A tyrosine on a β-strand, flanked by a neighbouring strand and a short loop leading into a helix, marked this site on the MarR family winged helix-turn-helix transcriptional regulator of Hoylesella nanceiensis. The binder was a 116-residue nanobody, numbered here sequentially rather than by an antibody scheme. All structures and binding effects were computed, and only experiments could confirm them.

Target sequence: MTYEQLKLERQLCFRLYTASRLTTQTYEPFLKQLGITYTQYLVLLVLWEKDDQPINDIGKTLLLGINTISPLIKRMEAQGLVARHNSDKDKRQQLVYLTPKGKEMKEKAAKIPGYM

Starting nanobody: QVQLQESGGGLVQAGGSLRLSCAASGNVGTIRYAGWYRQAPGKEREFVAGITDIGTNYADSVKGRFTISRDNAKNTVYLQMNSLKPEDTAVYYCAALFSGSTRWYWGQGTQVTVSS

Modelled complex:
């Protein structure tokens, strides 16, 4: 029995999934030259718009939970792209900010073609 | 007028040790971030080590060999470099970000040369 509502070509979620995959795949060669992953690039995009912000806010913007965003930030620290410090207002709140390498990466990333 | 001055570079045999210092002078606030970067001839500047209130981070290539530390009373940051290798040869720069500022400051650099 064929159900029209179950065909992949009629699924909005499948079309969104494939569009996302094609976008990511197109960016990968350029991001590899920069030494960063696509998800790391998204974190940089967030910080390039608003630096020095709580790790949870970055997670909310990217729709990532703390168990995903924390290891991502830690890896980016080891690459020298970002750093963390305790908030002056609330010492338990960690703020993430760009290092010079992270700031300089913006100029390199601006050369990525935007034709997608 | 903030100035960062590196010292402690020089020529050392492979397996040897050096200790770099970076002293901050001028009317500066508290160090929020201090870090060491290095640049070999013909290569891009790369992250070596960073220190904040939260802790320290190291590039994978130097973990276990280099130690970053700071003396807040002297506004000075140190990089202890042990088990040095010829590939550690570079100009080492310190960089700092102070509380209340978004401006990064750089030192002039100190040459480290590791011979076989």
């Amino acid at each position: 029995m064929t159900y029209e509502q179950l065909k992949l070509e009629r699924q909005l979620c499948f079309r969104l999934y494939t569009a996302s995959r094609l976008t990511t795949q197109t960016y990968e060669p350029f991001l590899k030259q920069l030494g960063i992953t696509y998800t790391q690039y998204l974190v940089l995009l967030v910080l390039w718009e608003k630096d020095d912000q709580p790790i949870n806010d970055i997670g909310k913007t990217l729709l990532l939970g703390i168990n995903t965003i924390s290891p991502l930030i830690k890896r980016m620290e080891a690459q020298g792209l970002v750093a963390r410090h305790n908030s002056d207002k609330d010492k338990r709140q960690q703020l993430v900010y760009l290092t010079p390498k992270g700031k300089e990466m913006k100029e390199k990333a601006a050369k990525i073609p935007g034709y997608m | 007028q903030v100035q960062l001055q590196e010292s402690g570079g020089g020529l050392v045999q492979a397996g040897g040790s050096l200790r770099l210092s970076c002293a901050a002078s001028g009317n500066v606030g508290t160090i929020r971030y201090a870090g060491w970067y290095r640049q070999a001839p013909g290569k891009e500047r790369e992250f070596v080590a960073g220190i904040t209130d939260i802790g320290t981070n190291y590039a994978d290539s130097v973990k276990g060999r280099f130690t970053i530390s700071r003396d807040n009373a002297k506004n000075t940051v140190y990089l202890q470099m042990n088990s040095l290798k010829p590939e550690d040869t570079a100009v080492y720069y310190c960089a700092a970000l102070f509380s209340g500022s978004t401006r990064w400051y750089w030192g002039q650099g100190t040459q480290v040369t590791v011979s076989s």

Step 1 made I54E and Y58I in the starting design, and the prediction, in short, was much worse. The binder's Ile54, in CDR2, had rested against the target's Arg84, His85 and Gln94, while its Tyr58 only grazed target Ala78. The variant could not be placed reliably. Losing a nonpolar contact at 54 may have hurt, but neither mutation was tested alone.

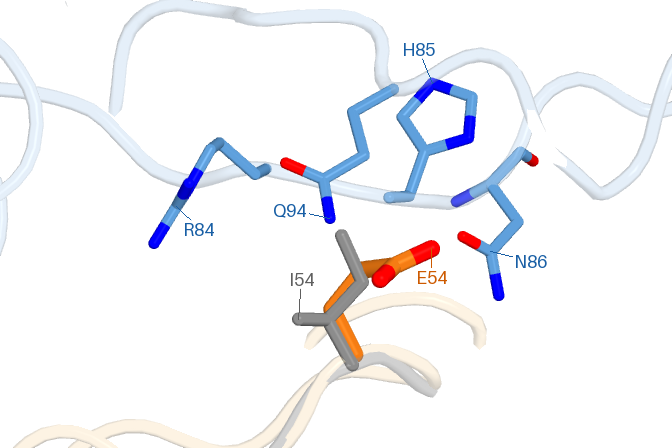
I54E near target Arg84, His85 and Gln94, overlaid on the earlier pose, with the old side chain gray, the new one orange and target residues blue. These views use one predicted model apiece and draw its polar contacts as dashes; the text follows the consensus of the predictions, so the two can differ.

For T30S with W104Y, the model expected binding to rise. Position 30 in CDR1 made no lasting contact either way. In CDR3, Trp104 had lain against the target's Tyr97, Thr99, Pro100 and Lys103. Tyrosine gave up the Tyr97 contact, kept the rest and hydrogen-bonded to the backbone of target Leu98, the likeliest source of the gain. This variant became the current lead.

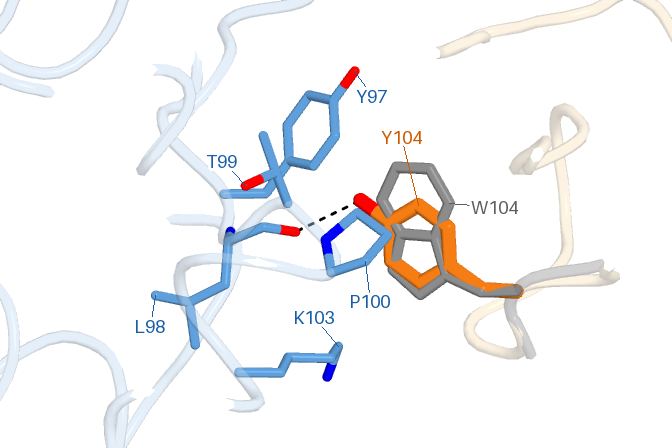
W104Y beside target residues Tyr97 through Pro100 and Lys103.

Given T52L, I54R and Y104L, the next variant was expected to fall far short of the current lead, and no dependable pose emerged. Leucine could not supply Tyr104's hydroxyl, arginine brought positive charge near target Arg84, and position 52 grew bulkier where threonine had only brushed the target. Any of these could have contributed.

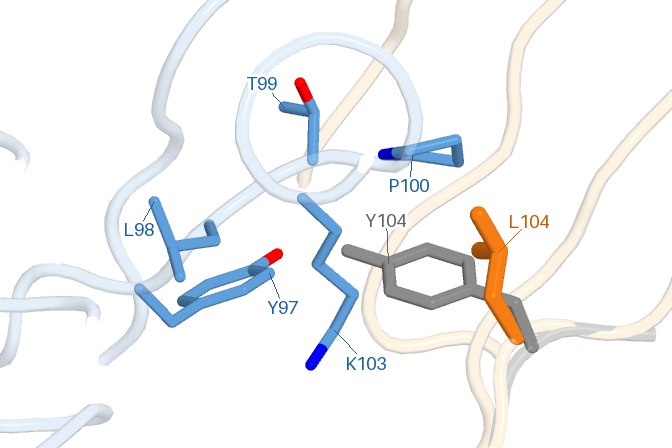
Y104L near target Leu98, Thr99, Pro100 and Lys103, overlaid on the earlier pose.

Following L97E, the complex showed about the same predicted binding. The binder's Leu97, in CDR3, had leaned on the target's Tyr97, whereas glutamate formed a salt bridge with target Lys103. Binder Arg32 gained a salt bridge to target Asp52, and binder Tyr37 reached target Gly80 and Lys101. However, Arg32 left target His85, and Tyr104 lost its hold on Leu98 and Thr99. The changes apparently cancelled, and leucine stayed.

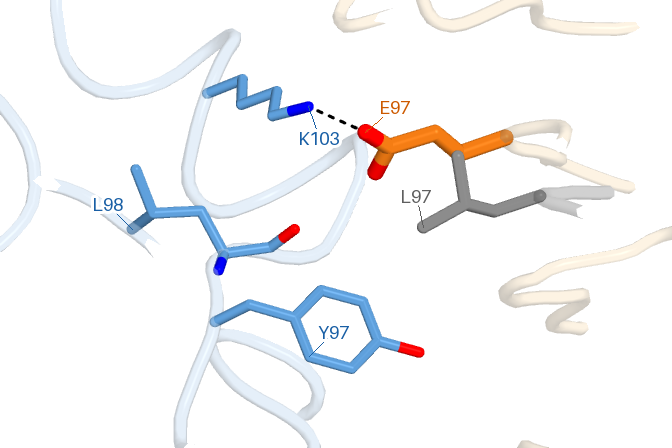
L97E with target Tyr97, Leu98 and Lys103.

Introduced together, Y33M and T52I gave a severely compromised predicted affinity. The binder's Tyr33, in CDR1, had covered target Tyr97, Thr99 and Pro100, a surface that a flexible methionine might fill less well than a ring. Isoleucine also enlarged position 52. With no credible pose, the two effects could not be separated.

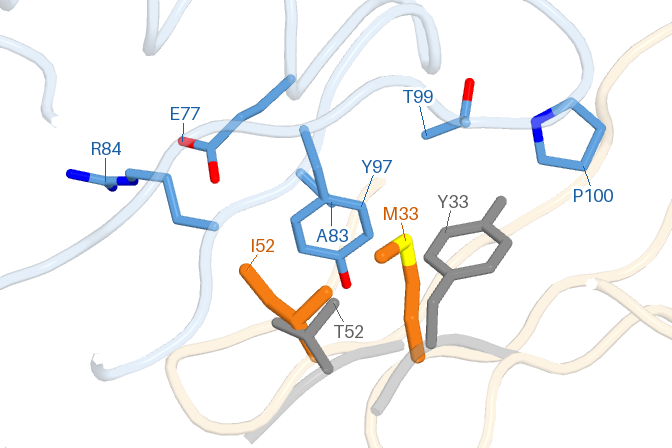
Y33M and T52I near target Arg84, Tyr97, Thr99 and Pro100, overlaid on the earlier pose.

With I54T, L97M and Y104M in place, the binder was predicted to bind far more weakly. These mutations altered the side chains facing target Arg84, Tyr97 and Leu98, respectively, and the model found no convincing arrangement. Losing the ring and hydroxyl at 104 was one plausible cause.

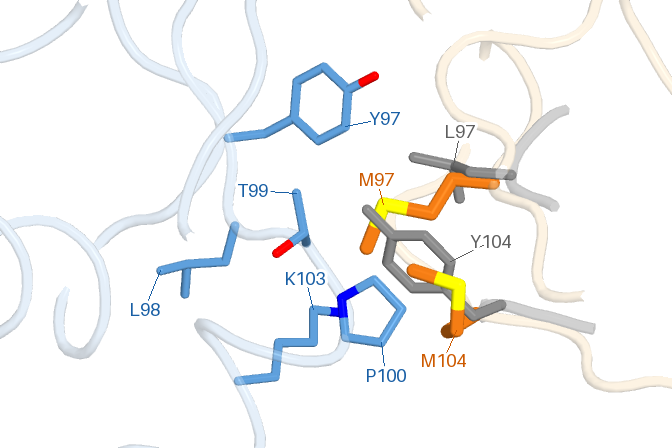
Y104M and L97M beside target Tyr97 through Pro100 and Lys103.

For R32N with D53L, the prediction in a word was worse. The binder's Arg32 had contacted target His85 and Tyr97 and paired with Asp88; the shorter, neutral asparagine only skimmed Arg84 and His85. Leu53 made glancing contacts where aspartate had made no steady ones. The pose shifted, adding backbone hydrogen bonds to target Glu77 and Lys101 but separating binder Tyr33 from target Tyr97 and binder Glu44 from target Lys108. The new bonds seemingly did not repay those losses.

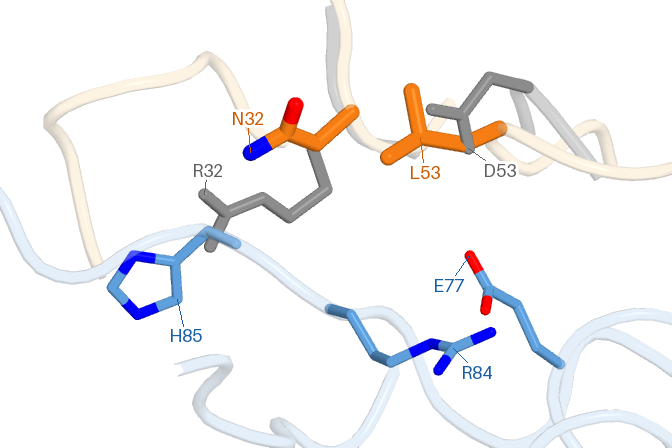
R32N and D53L near target Glu77, Arg84 and His85, with the old binder overlaid on the new pose.

For R32F and Y33S, the model expected binding to fall steeply, and it offered no trustworthy pose. Phenylalanine removed the charge that had paired with target Asp88, while serine was probably too small to replace Tyr33's ring over target Tyr97, Thr99 and Pro100.

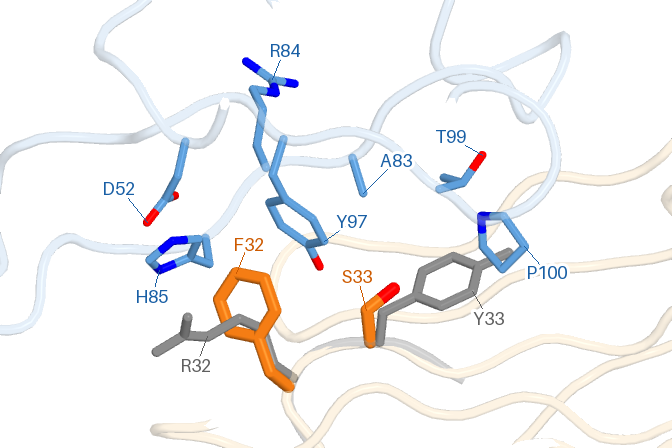
Y33S and R32F near target His85, Tyr97, Thr99 and Pro100, overlaid on the earlier pose.

Given I54L alone, the variant was expected to surpass the current lead, and it took that place. Isoleucine had touched target Arg84 and Gln94, but leucine touched only Arg84, so the contacts did not explain the gain. Its branch point, farther from the backbone, may have suited the loop or the arginine's aliphatic stem better.

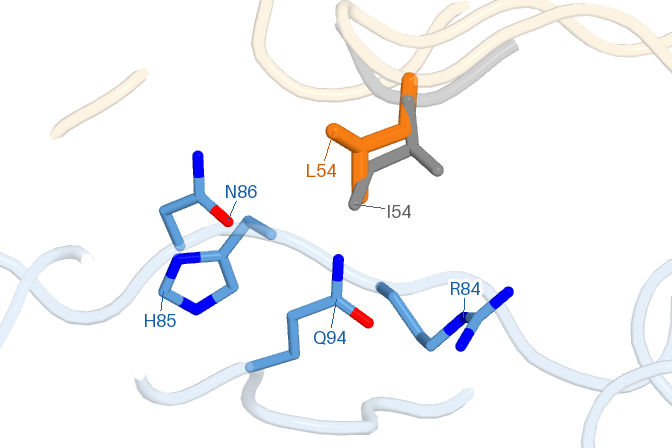
I54L beside target Arg84, His85, Asn86 and Gln94.

Following L54P, the complex showed greatly impaired binding in the model. Leucine's firm contact with target Arg84 dwindled to a graze. Proline has less reach and constrains the backbone, so it may have both loosened the packing and distorted CDR2.

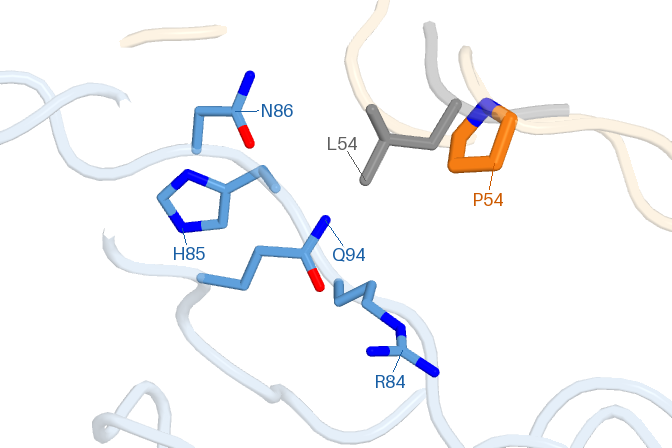
L54P beside target Arg84, His85, Asn86 and Gln94.

Introduced as a pair, A95S and Y104I lowered the predicted affinity. Binder Ser95 met target Pro100 more closely than alanine had. Ile104 still reached Pro100 and Lys103 but lost Thr99 and the hydrogen bond to Leu98. Binder Tyr37 also left Pro100, and new contacts with target Ala78, Gly80 and Ala83 apparently failed to compensate.

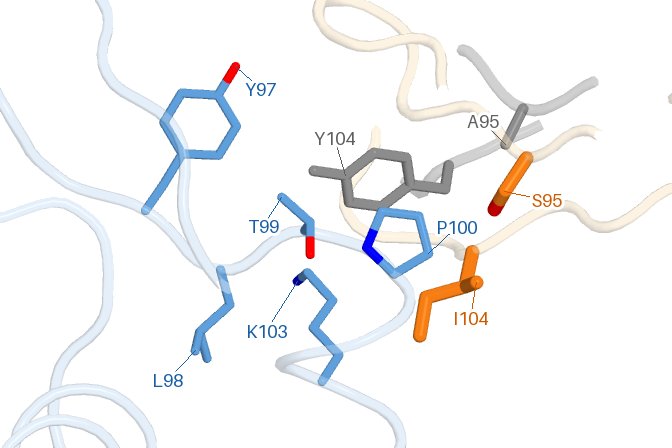
Y104I and A95S beside target Tyr97 through Pro100 and Lys103.

With R103E in place, the binder was expected to bind about as well as before. Neither side chain at this CDR3 position engaged the target steadily, which probably explained why reversing the charge mattered so little. Arginine was kept.

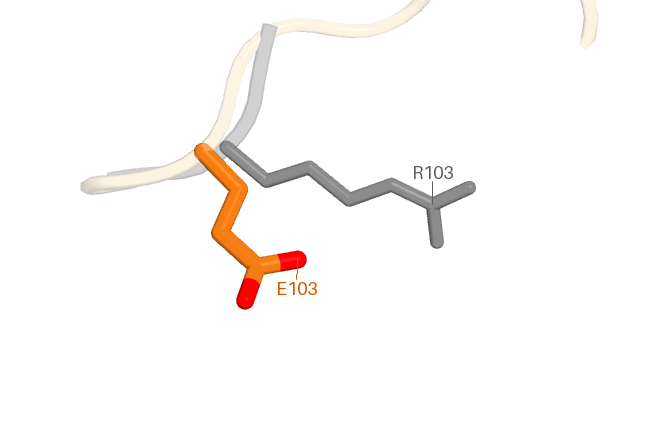
R103E, with no target residue close enough to be drawn.

For L54I, Y58N and Y104F, the computed verdict was much worse. Ile54 touched target His85 and Gln94 as well as Arg84, yet it undid an earlier improvement. Asn58, like tyrosine, only grazed target Ala78. Phe104 retained the packing on target Thr99, Pro100 and Lys103 but lacked the hydroxyl and the bond to Leu98. That fitted a role for the hydroxyl, although the other mutations could have shared the blame.

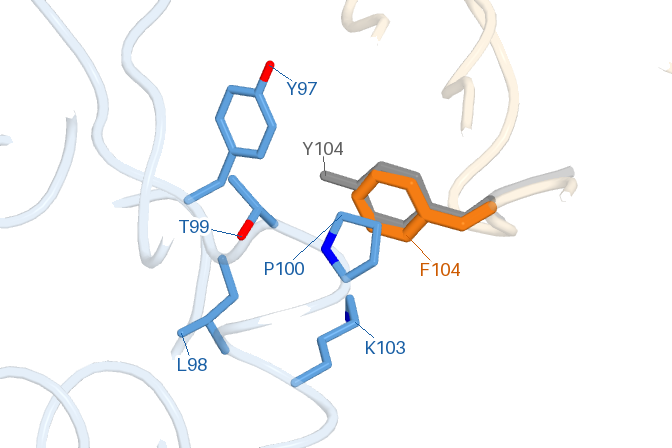
Y104F beside target Tyr97 through Pro100 and Lys103.

For L54K with L97W, the model expected binding to drop sharply, and it could not settle on a pose. Lysine may have been repelled by target Arg84, where leucine had packed, and tryptophan may have crowded target Tyr97.

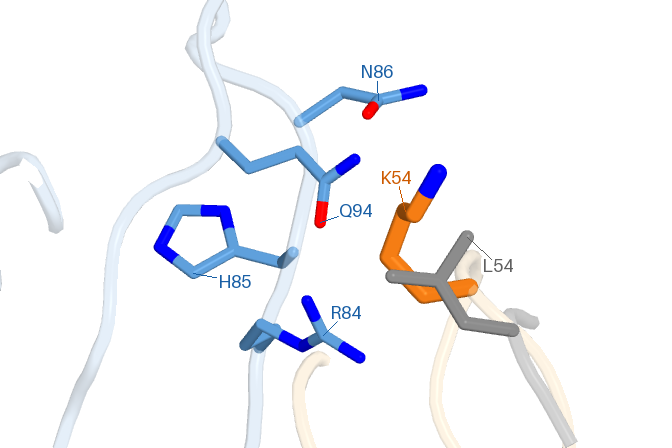
L54K beside target Arg84, His85, Asn86 and Gln94.

Given G55A, S99K and S101L, the variant was expected to outperform the current lead, and all three mutations were carried forward. In CDR2, Ala55 lightly touched target Glu77, and the neighbouring Leu54 gained a contact with target His85. Binder positions 99 and 101 in CDR3 had no stable contact before or after. Replacing glycine may have steadied CDR2, but no variant isolated that effect.

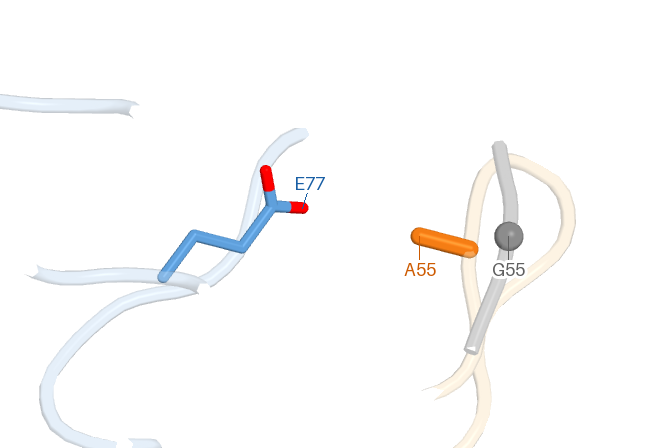
G55A near target Glu77.

Following V28I and T52S, predicted binding was essentially unchanged. Position 28 had no lasting contact either way, and Ser52, like threonine, only brushed the target around Arg84 and Tyr97. Binder Arg32's backbone gained a hydrogen bond to target Tyr97, and binder Tyr33 reached target Ala83, without evident benefit. Neither mutation was kept.

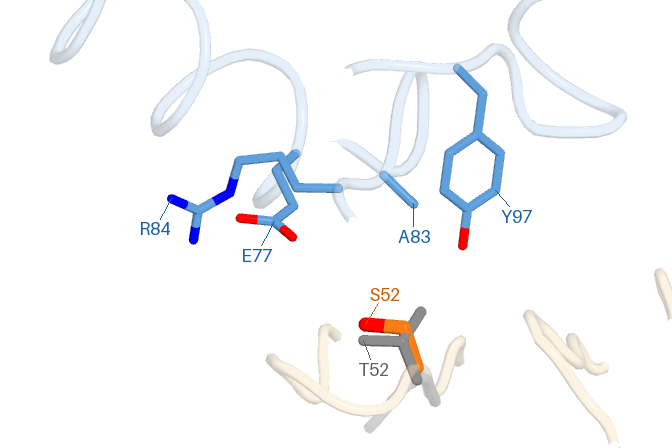
T52S near target Glu77, Ala83, Arg84 and Tyr97.

The best design came from step 15 and carried T30S, I54L, G55A, S99K, S101L and W104Y. It was predicted to bind far better than the starting nanobody, with a confidently modelled interface.

Final nanobody: QVQLQESGGGLVQAGGSLRLSCAASGNVGSIRYAGWYRQAPGKEREFVAGITDLATNYADSVKGRFTISRDNAKNTVYLQMNSLKPEDTAVYYCAALFKGLTRYYWGQGTQVTVSS

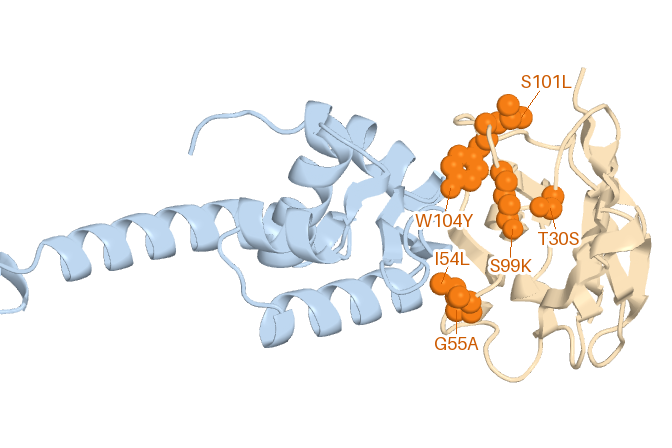
The final complex, with the target pale blue, the binder pale orange and side chains that differ from the start as orange spheres.

The predictions favored aromatic cover over the target's Tyr97, Thr99 and Pro100. Binder Tyr33 spanned that patch, supported by Leu97 against target Tyr97 and by framework Tyr37 and Trp106 against Pro100. At 104 they favored tyrosine, which combined packing with a hydrogen bond to the backbone of target Leu98. On the neighbouring strand they favored leucine at 54 against target Arg84 and His85, with Arg32's long side chain lying along His85 and Tyr97. Around this core, binder Asn57 bonded to the backbone of target Glu77, binder Phe47 rested on target Gly80, and binder Glu44 and Arg45 paired with target Lys108 and Glu104, respectively, though these positions were never mutated.

The clearest thing to avoid was proline at 54. Variants also scored poorly with charged or polar residues there, with larger side chains at 52, or without Arg32, Tyr33 or Tyr58, as did those that gave up Tyr104, but those warnings all came from combined mutations. Extra contacts alone were a poor guide: the predictions tended to favor keeping the aromatic patch and its backbone hydrogen bond intact while making modest changes in CDR2.